Engineer: Our target is a bacterial ABM domain-containing protein, possibly just one domain of it: MLTVVAKLSAKPGRGDELAAILAEQVAAVVKAEPDCLVYRLHRSKKNPDLFLFYEQYRSDAAFDAHRKGPHLAAFRERRDPLVAGPPEVEFYLSSTD

The starting binder is a nanobody: QVQLQESGGGLVQAGGSLRLSCAASAAISKFQLVGWYRQAPGKERAAAAAAFSDGFTIAADSVKGRFTISRDNAKNTVYLQMNSLKPEDTAVYYCAAGEDFWDGPDYWGQGTQVTVSS

Where does it sit?

Analyst: Numbering sequentially along each chain, the target site combines a charge-rich helical surface from Asp60 to Asp80, a loop at Pro86 and Pro87, and hydrophobic strand residues Leu2, Val89 and Phe91. The nanobody meets it mainly through its CDR2 and CDR3 loops. All structures and outcomes here are computed predictions, with nothing measured in a lab.

Engineer: Would binder substitutions Phe52 to Leu and Thr57 to Val, in CDR2, help or hurt?

Analyst: Hurt, by prediction. Phe52 rests against target Phe63 and Arg67, while Thr57 grazes target Asp60. The variant cannot be placed reliably, perhaps because leucine lacks a flat ring to offer those partners.

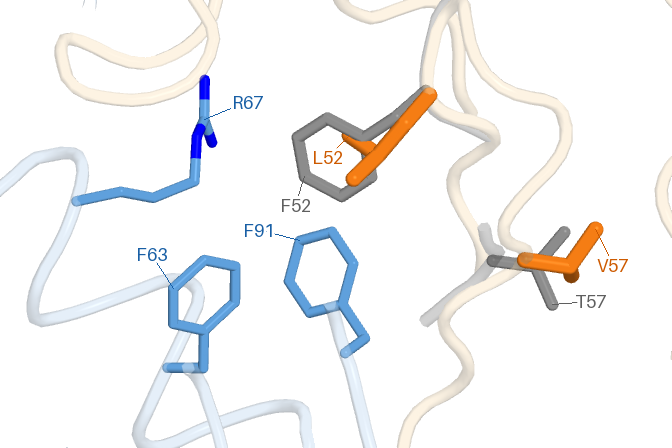
Phe52 to Leu and Thr57 to Val overlaid on the earlier pose, with old side chains gray, new ones orange, and target Phe63, Arg67 and Phe91 blue. These views use one predicted model apiece and draw its polar contacts as dashes; the text follows the consensus of the predictions, so the two can differ.

Engineer: What do Phe56 to Trp and Ile58 to Pro, also in CDR2, do?

Analyst: They impair predicted binding. Phe56 covers target Leu2 and Phe91, and Ile58 lies against target Asp60 and Asp64. No dependable pose emerges; tryptophan may crowd the strands, or proline may distort the backbone.

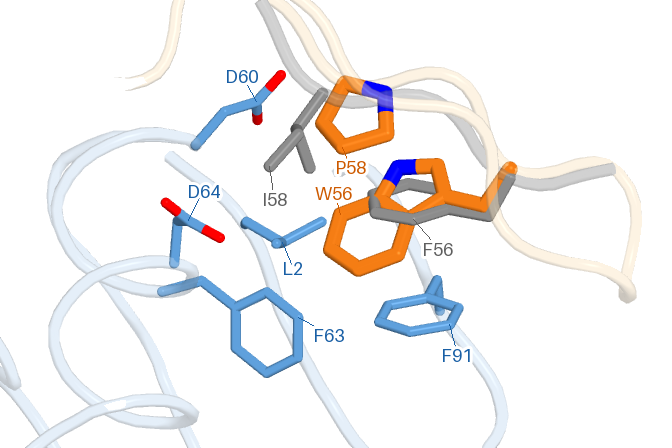
Phe56 to Trp and Ile58 to Pro, overlaid near target Leu2, Asp60, Asp64 and Phe91.

Engineer: How does affinity respond to Leu33 to Tyr in CDR1 and Ala59 to Leu in CDR2?

Analyst: Predicted affinity falls. Leu33 only brushes target Arg67, and Ala59's backbone hydrogen-bonds to target Asp60. Both replacements add bulk, but with the new placement uncertain, crowding is only a guess.

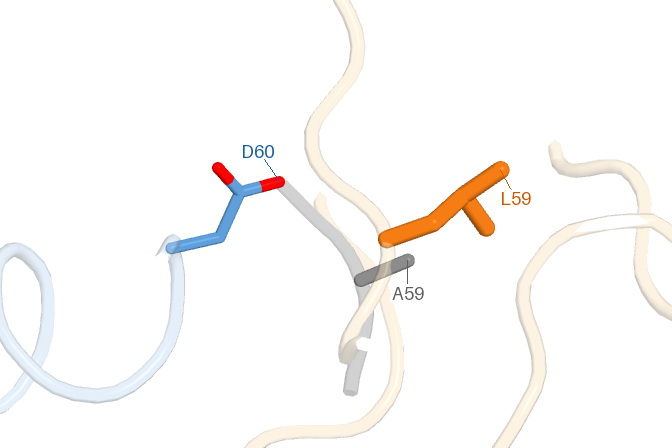
Ala59 to Leu, overlaid beside target Asp60.

Engineer: Would a variant with Leu33 to Tyr, Phe56 to Ile and CDR3's Gly104 to Gln improve our hit?

Analyst: No, a predicted setback, with no settled pose. It removes the ring lying on target Leu2 and Phe91, and adds a side chain where Gly104 skims target Arg67 and Lys68. Any of the substitutions could be responsible.

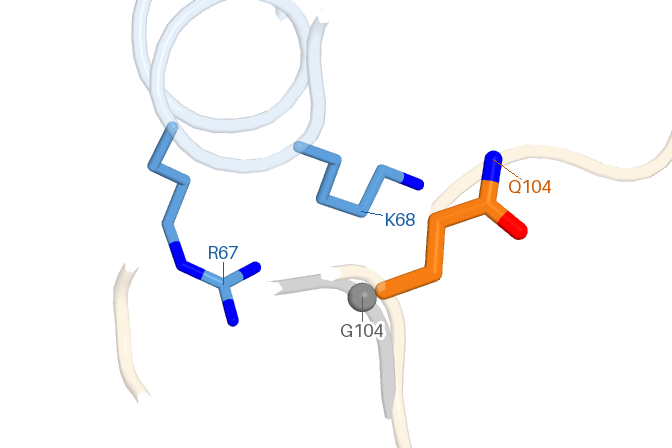
Gly104 to Gln, overlaid beside target Arg67 and Lys68.

Engineer: Would Asp54 to Trp and Ile58 to Arg, in CDR2, strengthen the grip?

Analyst: No, the modelled grip weakens. Asp54 just reaches target Val89 and Phe91. Tryptophan looks suited to that hydrophobic patch, as does arginine to target Asp60 and Asp64, yet no convincing pose forms. The contacts don't explain it.

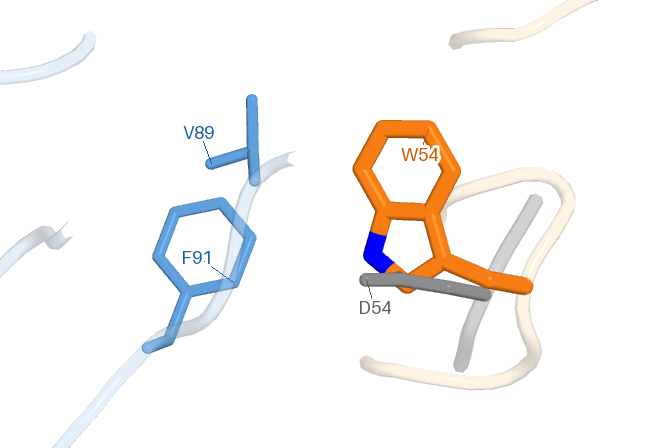
Asp54 to Trp, overlaid near target Val89 and Phe91.

Engineer: Do Phe56 to Leu and Ile58 to Leu tend to improve or spoil binding?

Analyst: They tend to spoil predicted binding, leaving the placement unresolved. Both positions stay hydrophobic, so shape may matter, such as a flat ring against target Phe91.

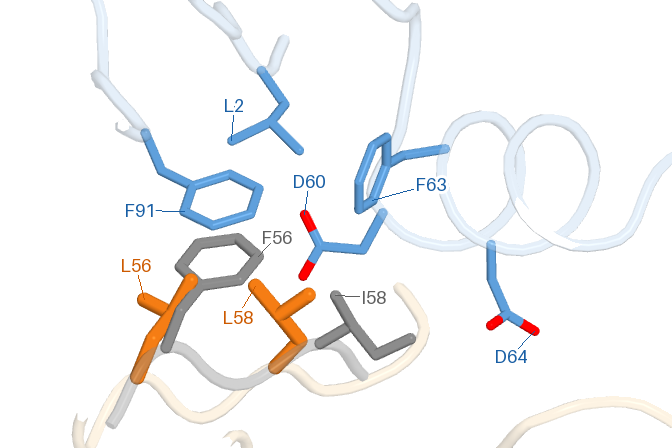
Phe56 to Leu and Ile58 to Leu, overlaid near target Leu2, Asp60, Asp64 and Phe91.

Engineer: Would Ile58 to Leu with CDR3's Phe101 to Ile help or hurt?

Analyst: The pair is predicted to hurt. Phe101 nestles against target Phe63, Val89 and Phe91, its backbone hydrogen-bonding to target Arg67. Isoleucine offers less surface, but without a trustworthy pose neither substitution can be singled out.

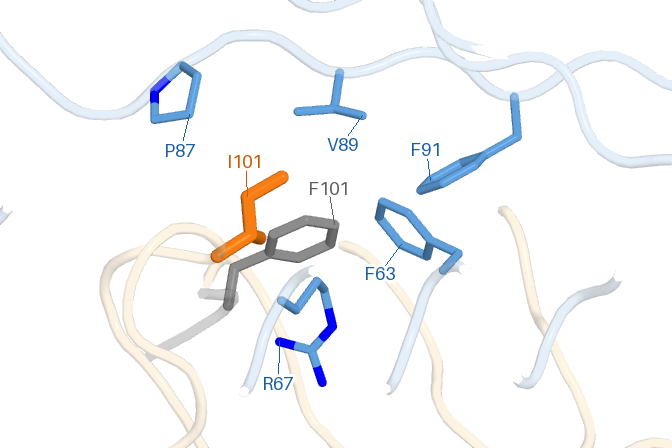
Phe101 to Ile among target Phe63, Arg67, Val89 and Phe91.

Engineer: Explain what Phe56 to Tyr, Ile58 to Leu and Phe101 to Tyr do.

Analyst: They impair modelled binding, and the new contacts are uncertain. Both original rings meet hydrophobic target residues, including Phe91, where burying a hydroxyl could be costly.

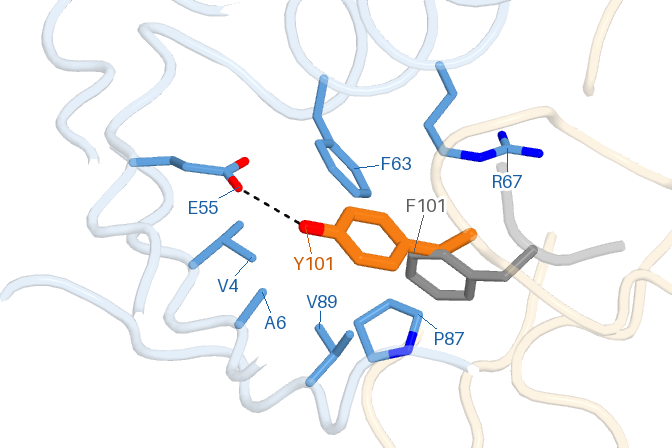
Phe101 to Tyr among target Val4, Ala6, Glu55, Phe63 and Val89.

Engineer: What happens to affinity with Phe52 to Leu, Ala59 to Asp and Phe101 to Trp?

Analyst: Predicted affinity drops, with no clear docking. Both rings touching target Phe63 change size, and a negative charge arrives near target Asp60, so poor fit and repulsion are both plausible.

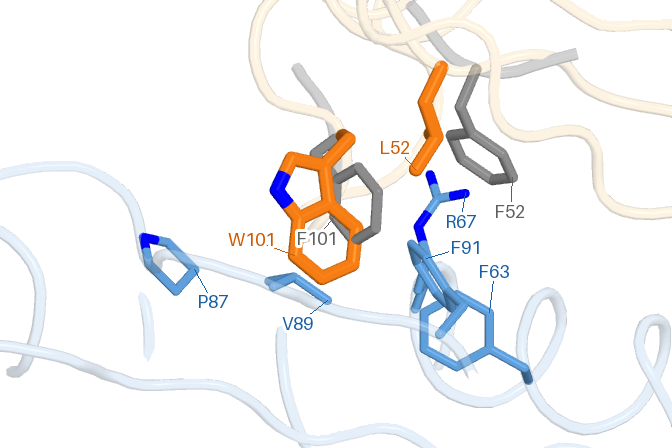
Phe101 to Trp and Phe52 to Leu near target Phe63, Arg67 and Phe91.

Engineer: Would Ile58 to Leu with CDR3's Gly98 to Glu give us a better hit?

Analyst: No, a computed setback. Gly98 has no lasting target contact, and leucine is a conservative change beside target Asp60 and Asp64. The variant's pose is unreliable and the cause unclear.

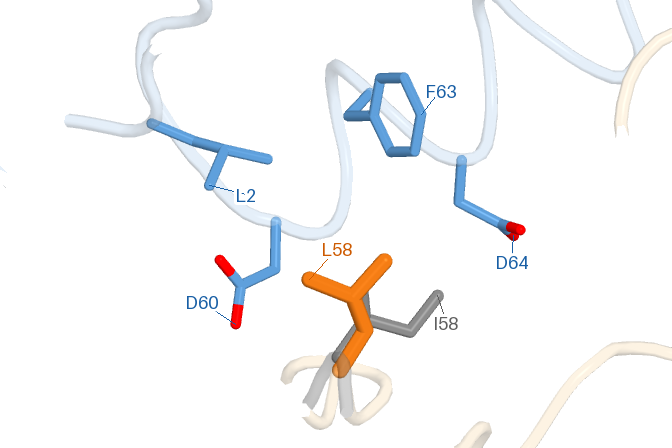
Ile58 to Leu near target Leu2, Asp60, Phe63 and Asp64.

Engineer: Would Asp100 to Glu, Phe101 to Asp and Pro105 to Arg, all in CDR3, tighten the grip?

Analyst: No, it is predicted to loosen, without a definite pose. Asp100 and Pro105 lightly touch target Arg67 and Lys68, respectively. Putting a charge in Phe101's hydrophobic seat is a likely liability. The starting design remains the current lead.

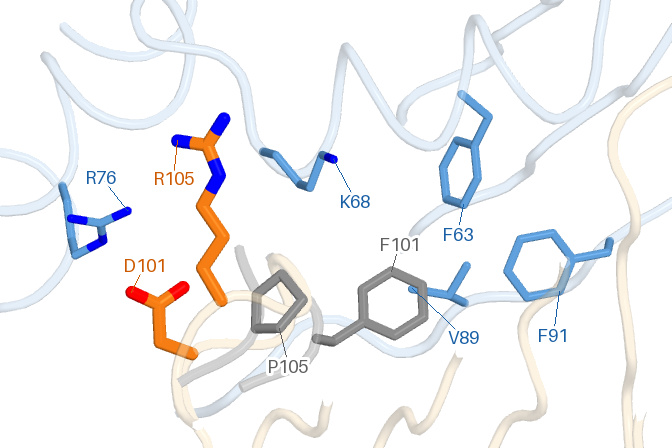
Phe101 to Asp and Pro105 to Arg, overlaid near target Phe63, Lys68, Val89 and Phe91.

Engineer: Would Gly98 to Glu, Phe101 to Ile and Asp103 to Gly, in CDR3, help or hurt?

Analyst: Help, by prediction, making this the current lead. Glu98 gains a salt bridge to target Arg67. Ile101 keeps target Val89 and the backbone bond to Arg67, but leaves Phe63 and Phe91. Gly103 gives up the salt bridge to target Arg76 and bonds with Arg67 backbone to backbone.

Elsewhere, binder Gln32 hydrogen-bonds to target Pro87's backbone, while binder Leu33 and Asp100 settle against target Arg67 and Arg76. Binder Tyr37 and Ala59 lose their hydrogen bonds, and Phe52 leaves target Arg67. Glu98 and Ile101 each fare worse in earlier rounds alongside Leu58, so context matters; perhaps glycine lets the loop reseat.

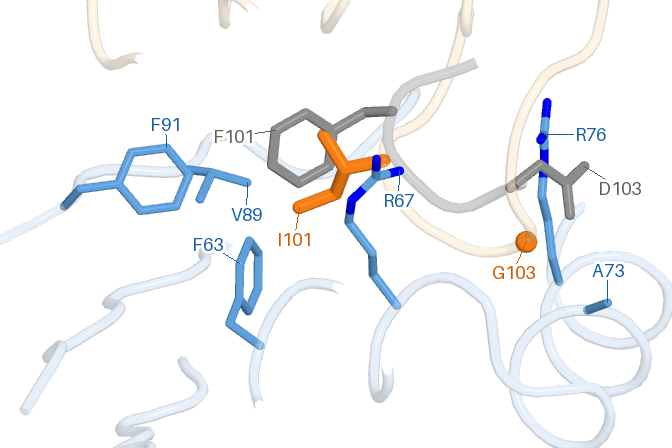
Phe101 to Ile and Asp103 to Gly near target Phe63, Arg67, Arg76 and Val89.

Engineer: What do Phe56 to Val and Asp100 to Phe do to that lead?

Analyst: They impair predicted binding and leave the pose in doubt. Asp100 now lies against target Arg76 and Pro86 and forms a salt bridge with Arg79, which phenylalanine cannot make. Valine may also be too short for target Leu2 and Phe91.

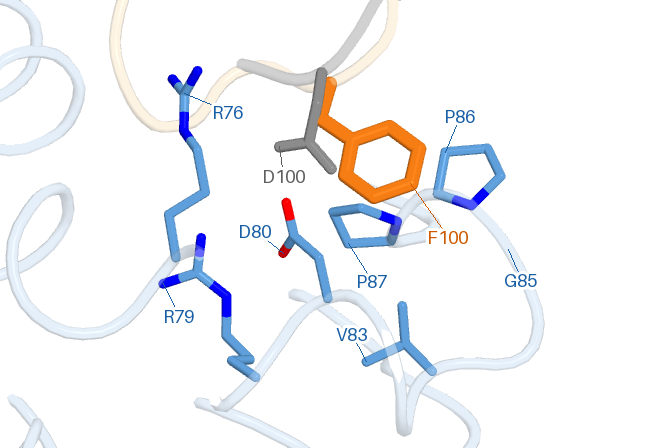
Asp100 to Phe near target Arg76, Arg79, Asp80 and Pro86.

Engineer: Describe the change in affinity from Phe56 to Glu and Ile58 to Lys.

Analyst: Predicted affinity falls sharply, and no credible placement remains. Lysine could in principle pair with target Asp60 or Asp64, but glutamate puts a charge against target Leu2 and Phe91. Losing hydrophobic packing at both positions probably outweighs any attraction.

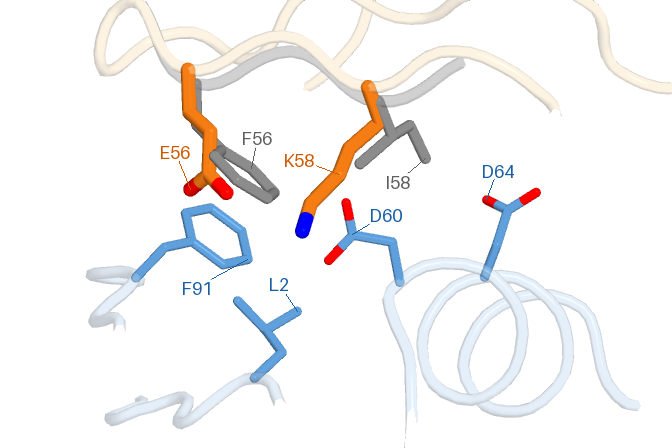
Phe56 to Glu and Ile58 to Lys, overlaid near target Leu2, Asp60, Asp64 and Phe91.

Engineer: Would adopting Ile58 to Leu and CDR3's Trp102 to Phe improve our hit?

Analyst: Yes, a predicted improvement, and both carry forward. In the outgoing lead, Trp102 contacts target Leu8, Phe53, Leu72 and Arg79. Phe102 sits among target Phe63, His66, Arg67, Leu72 and Pro87, retaining the backbone bond to Arg76. Leu58 keeps isoleucine's partners, while binder Leu33 eases off target Arg67. The smaller ring may fit better, though this round doesn't isolate it.

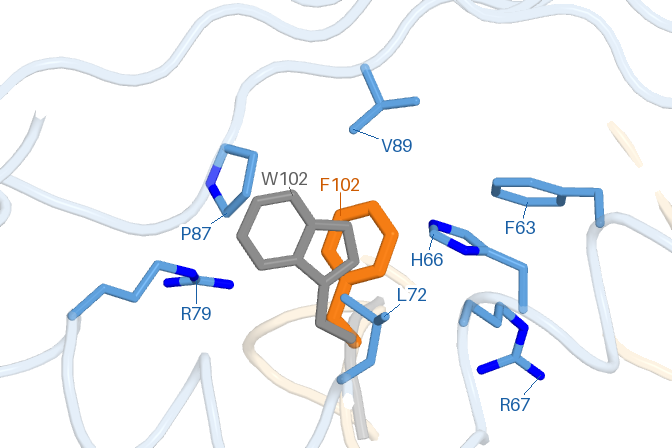
Trp102 to Phe among target Phe63, His66, Arg67, Leu72 and Pro87.

Engineer: Would Leu58 to Met and Phe102 to Tyr strengthen the grip?

Analyst: No, predicted binding stays roughly level, so the current lead stands. Met58 still meets target Asp60 and Asp64. Tyr102 keeps target Arg67, Leu72 and Pro87 but loses Phe63, His66 and the Arg76 bond. Binder Gln32 leaves target Pro86, and binder Asp100 loses its packing with target Arg76 and its bridge to Arg79. Why these losses cost so little is unclear.

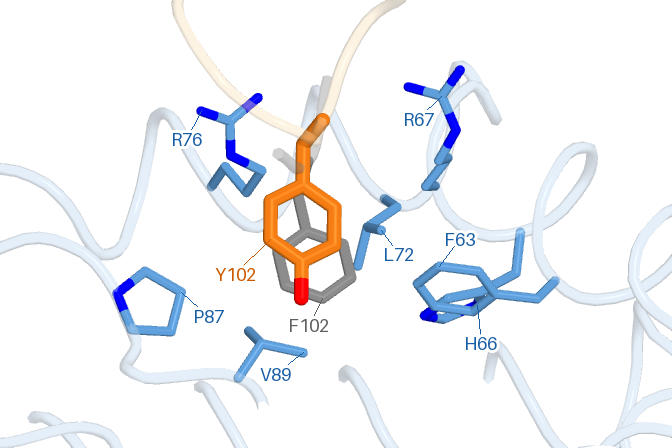
Phe102 to Tyr among target Phe63, His66, Arg67, Leu72 and Pro87.

Engineer: Are Phe56 to Leu and Phe102 to Asn likely to improve or spoil binding?

Analyst: They are predicted to spoil it badly, with no reliable pose. The rings facing target Leu2 and Phe91 and target Phe63 and Leu72 both disappear. Small, polar asparagine probably fills the latter space poorly.

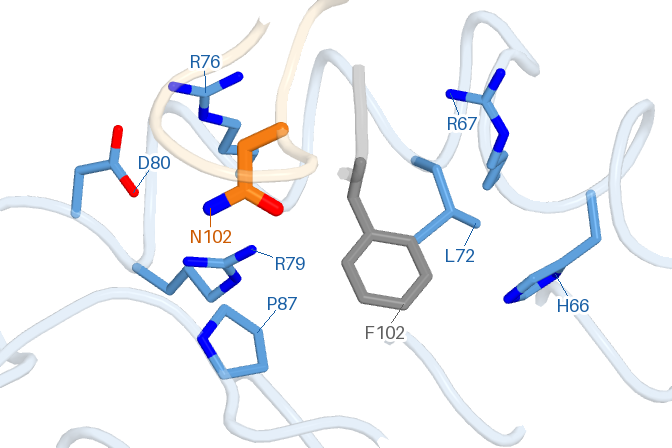
Phe102 to Asn, overlaid near target His66, Arg67, Leu72 and Pro87.

Engineer: Do Leu33 to Ala and Leu58 to Met tend to improve or spoil it?

Analyst: They improve predicted binding greatly, and both are kept. Leu33 only grazes target Arg67, and Ala33 makes no steady contact. Met58 retains target Asp60 and Asp64. The gains appear elsewhere: binder framework residue Tyr37 hydrogen-bonds to target Lys68, and binder Phe52 returns to target Arg67. Alanine may free room for them, though flexible methionine could contribute too.

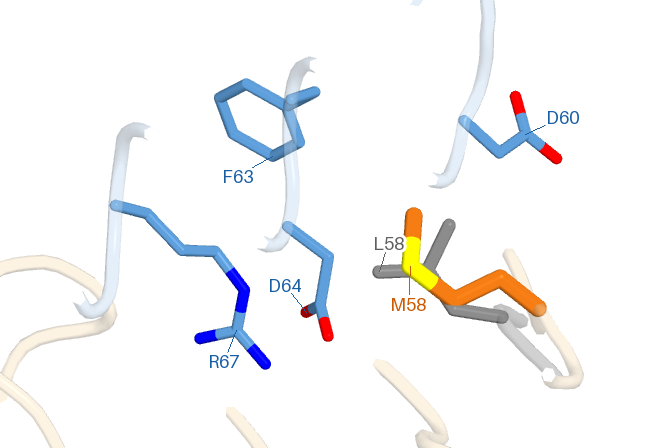
Leu58 to Met near target Asp60, Phe63, Asp64 and Arg67.

Engineer: Which design is best overall?

Analyst: That one, predicted to be far better than the start. It carries Ala33, Met58, Glu98, Ile101, Phe102 and Gly103: QVQLQESGGGLVQAGGSLRLSCAASAAISKFQAVGWYRQAPGKERAAAAAAFSDGFTMAADSVKGRFTISRDNAKNTVYLQMNSLKPEDTAVYYCAAEEDIFGGPDYWGQGTQVTVSS

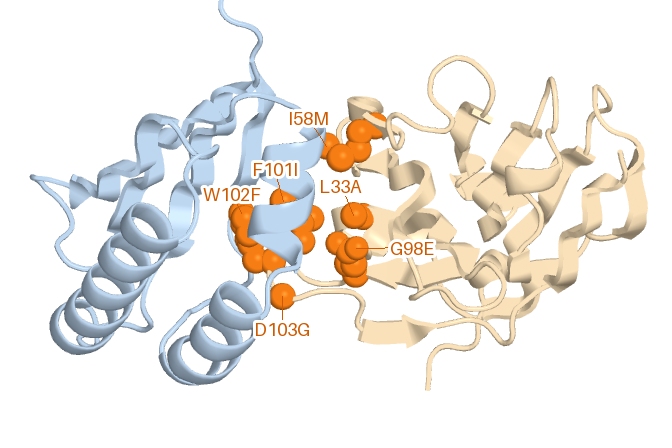
The whole final complex, with the target pale blue, the binder pale orange and side chains that differ from the start as orange spheres.

Engineer: What does this target want from a binder?

Analyst: The predictions favor a hydrophobic center with acidic partners for the target's arginines. Binder Phe56 covers target Leu2 and Phe91, binder Phe52 meets target Arg67 and Phe91, and binder Ile101 and Phe102 fill the surface around target Phe63 and Val89. Binder Glu98, Asp100 and Asp106 pair with target Arg67, Arg79 and Arg76, respectively, although Asp100 sits near the like-charged target Asp80. Binder Gln32 and Tyr37 add hydrogen bonds.

They also favor small residues at binder positions 33 and 103, and a nonpolar chain such as methionine at 58. They disfavor variants that replace Phe52 or Phe56, put proline or a positive charge at 58, or put small polar residues at 101 or 102. These preferences are all inferred from combined substitutions, and Leu58, Glu98 and Ile101 each appear in both setbacks and gains, so avoid dismissing a substitution on one pairing.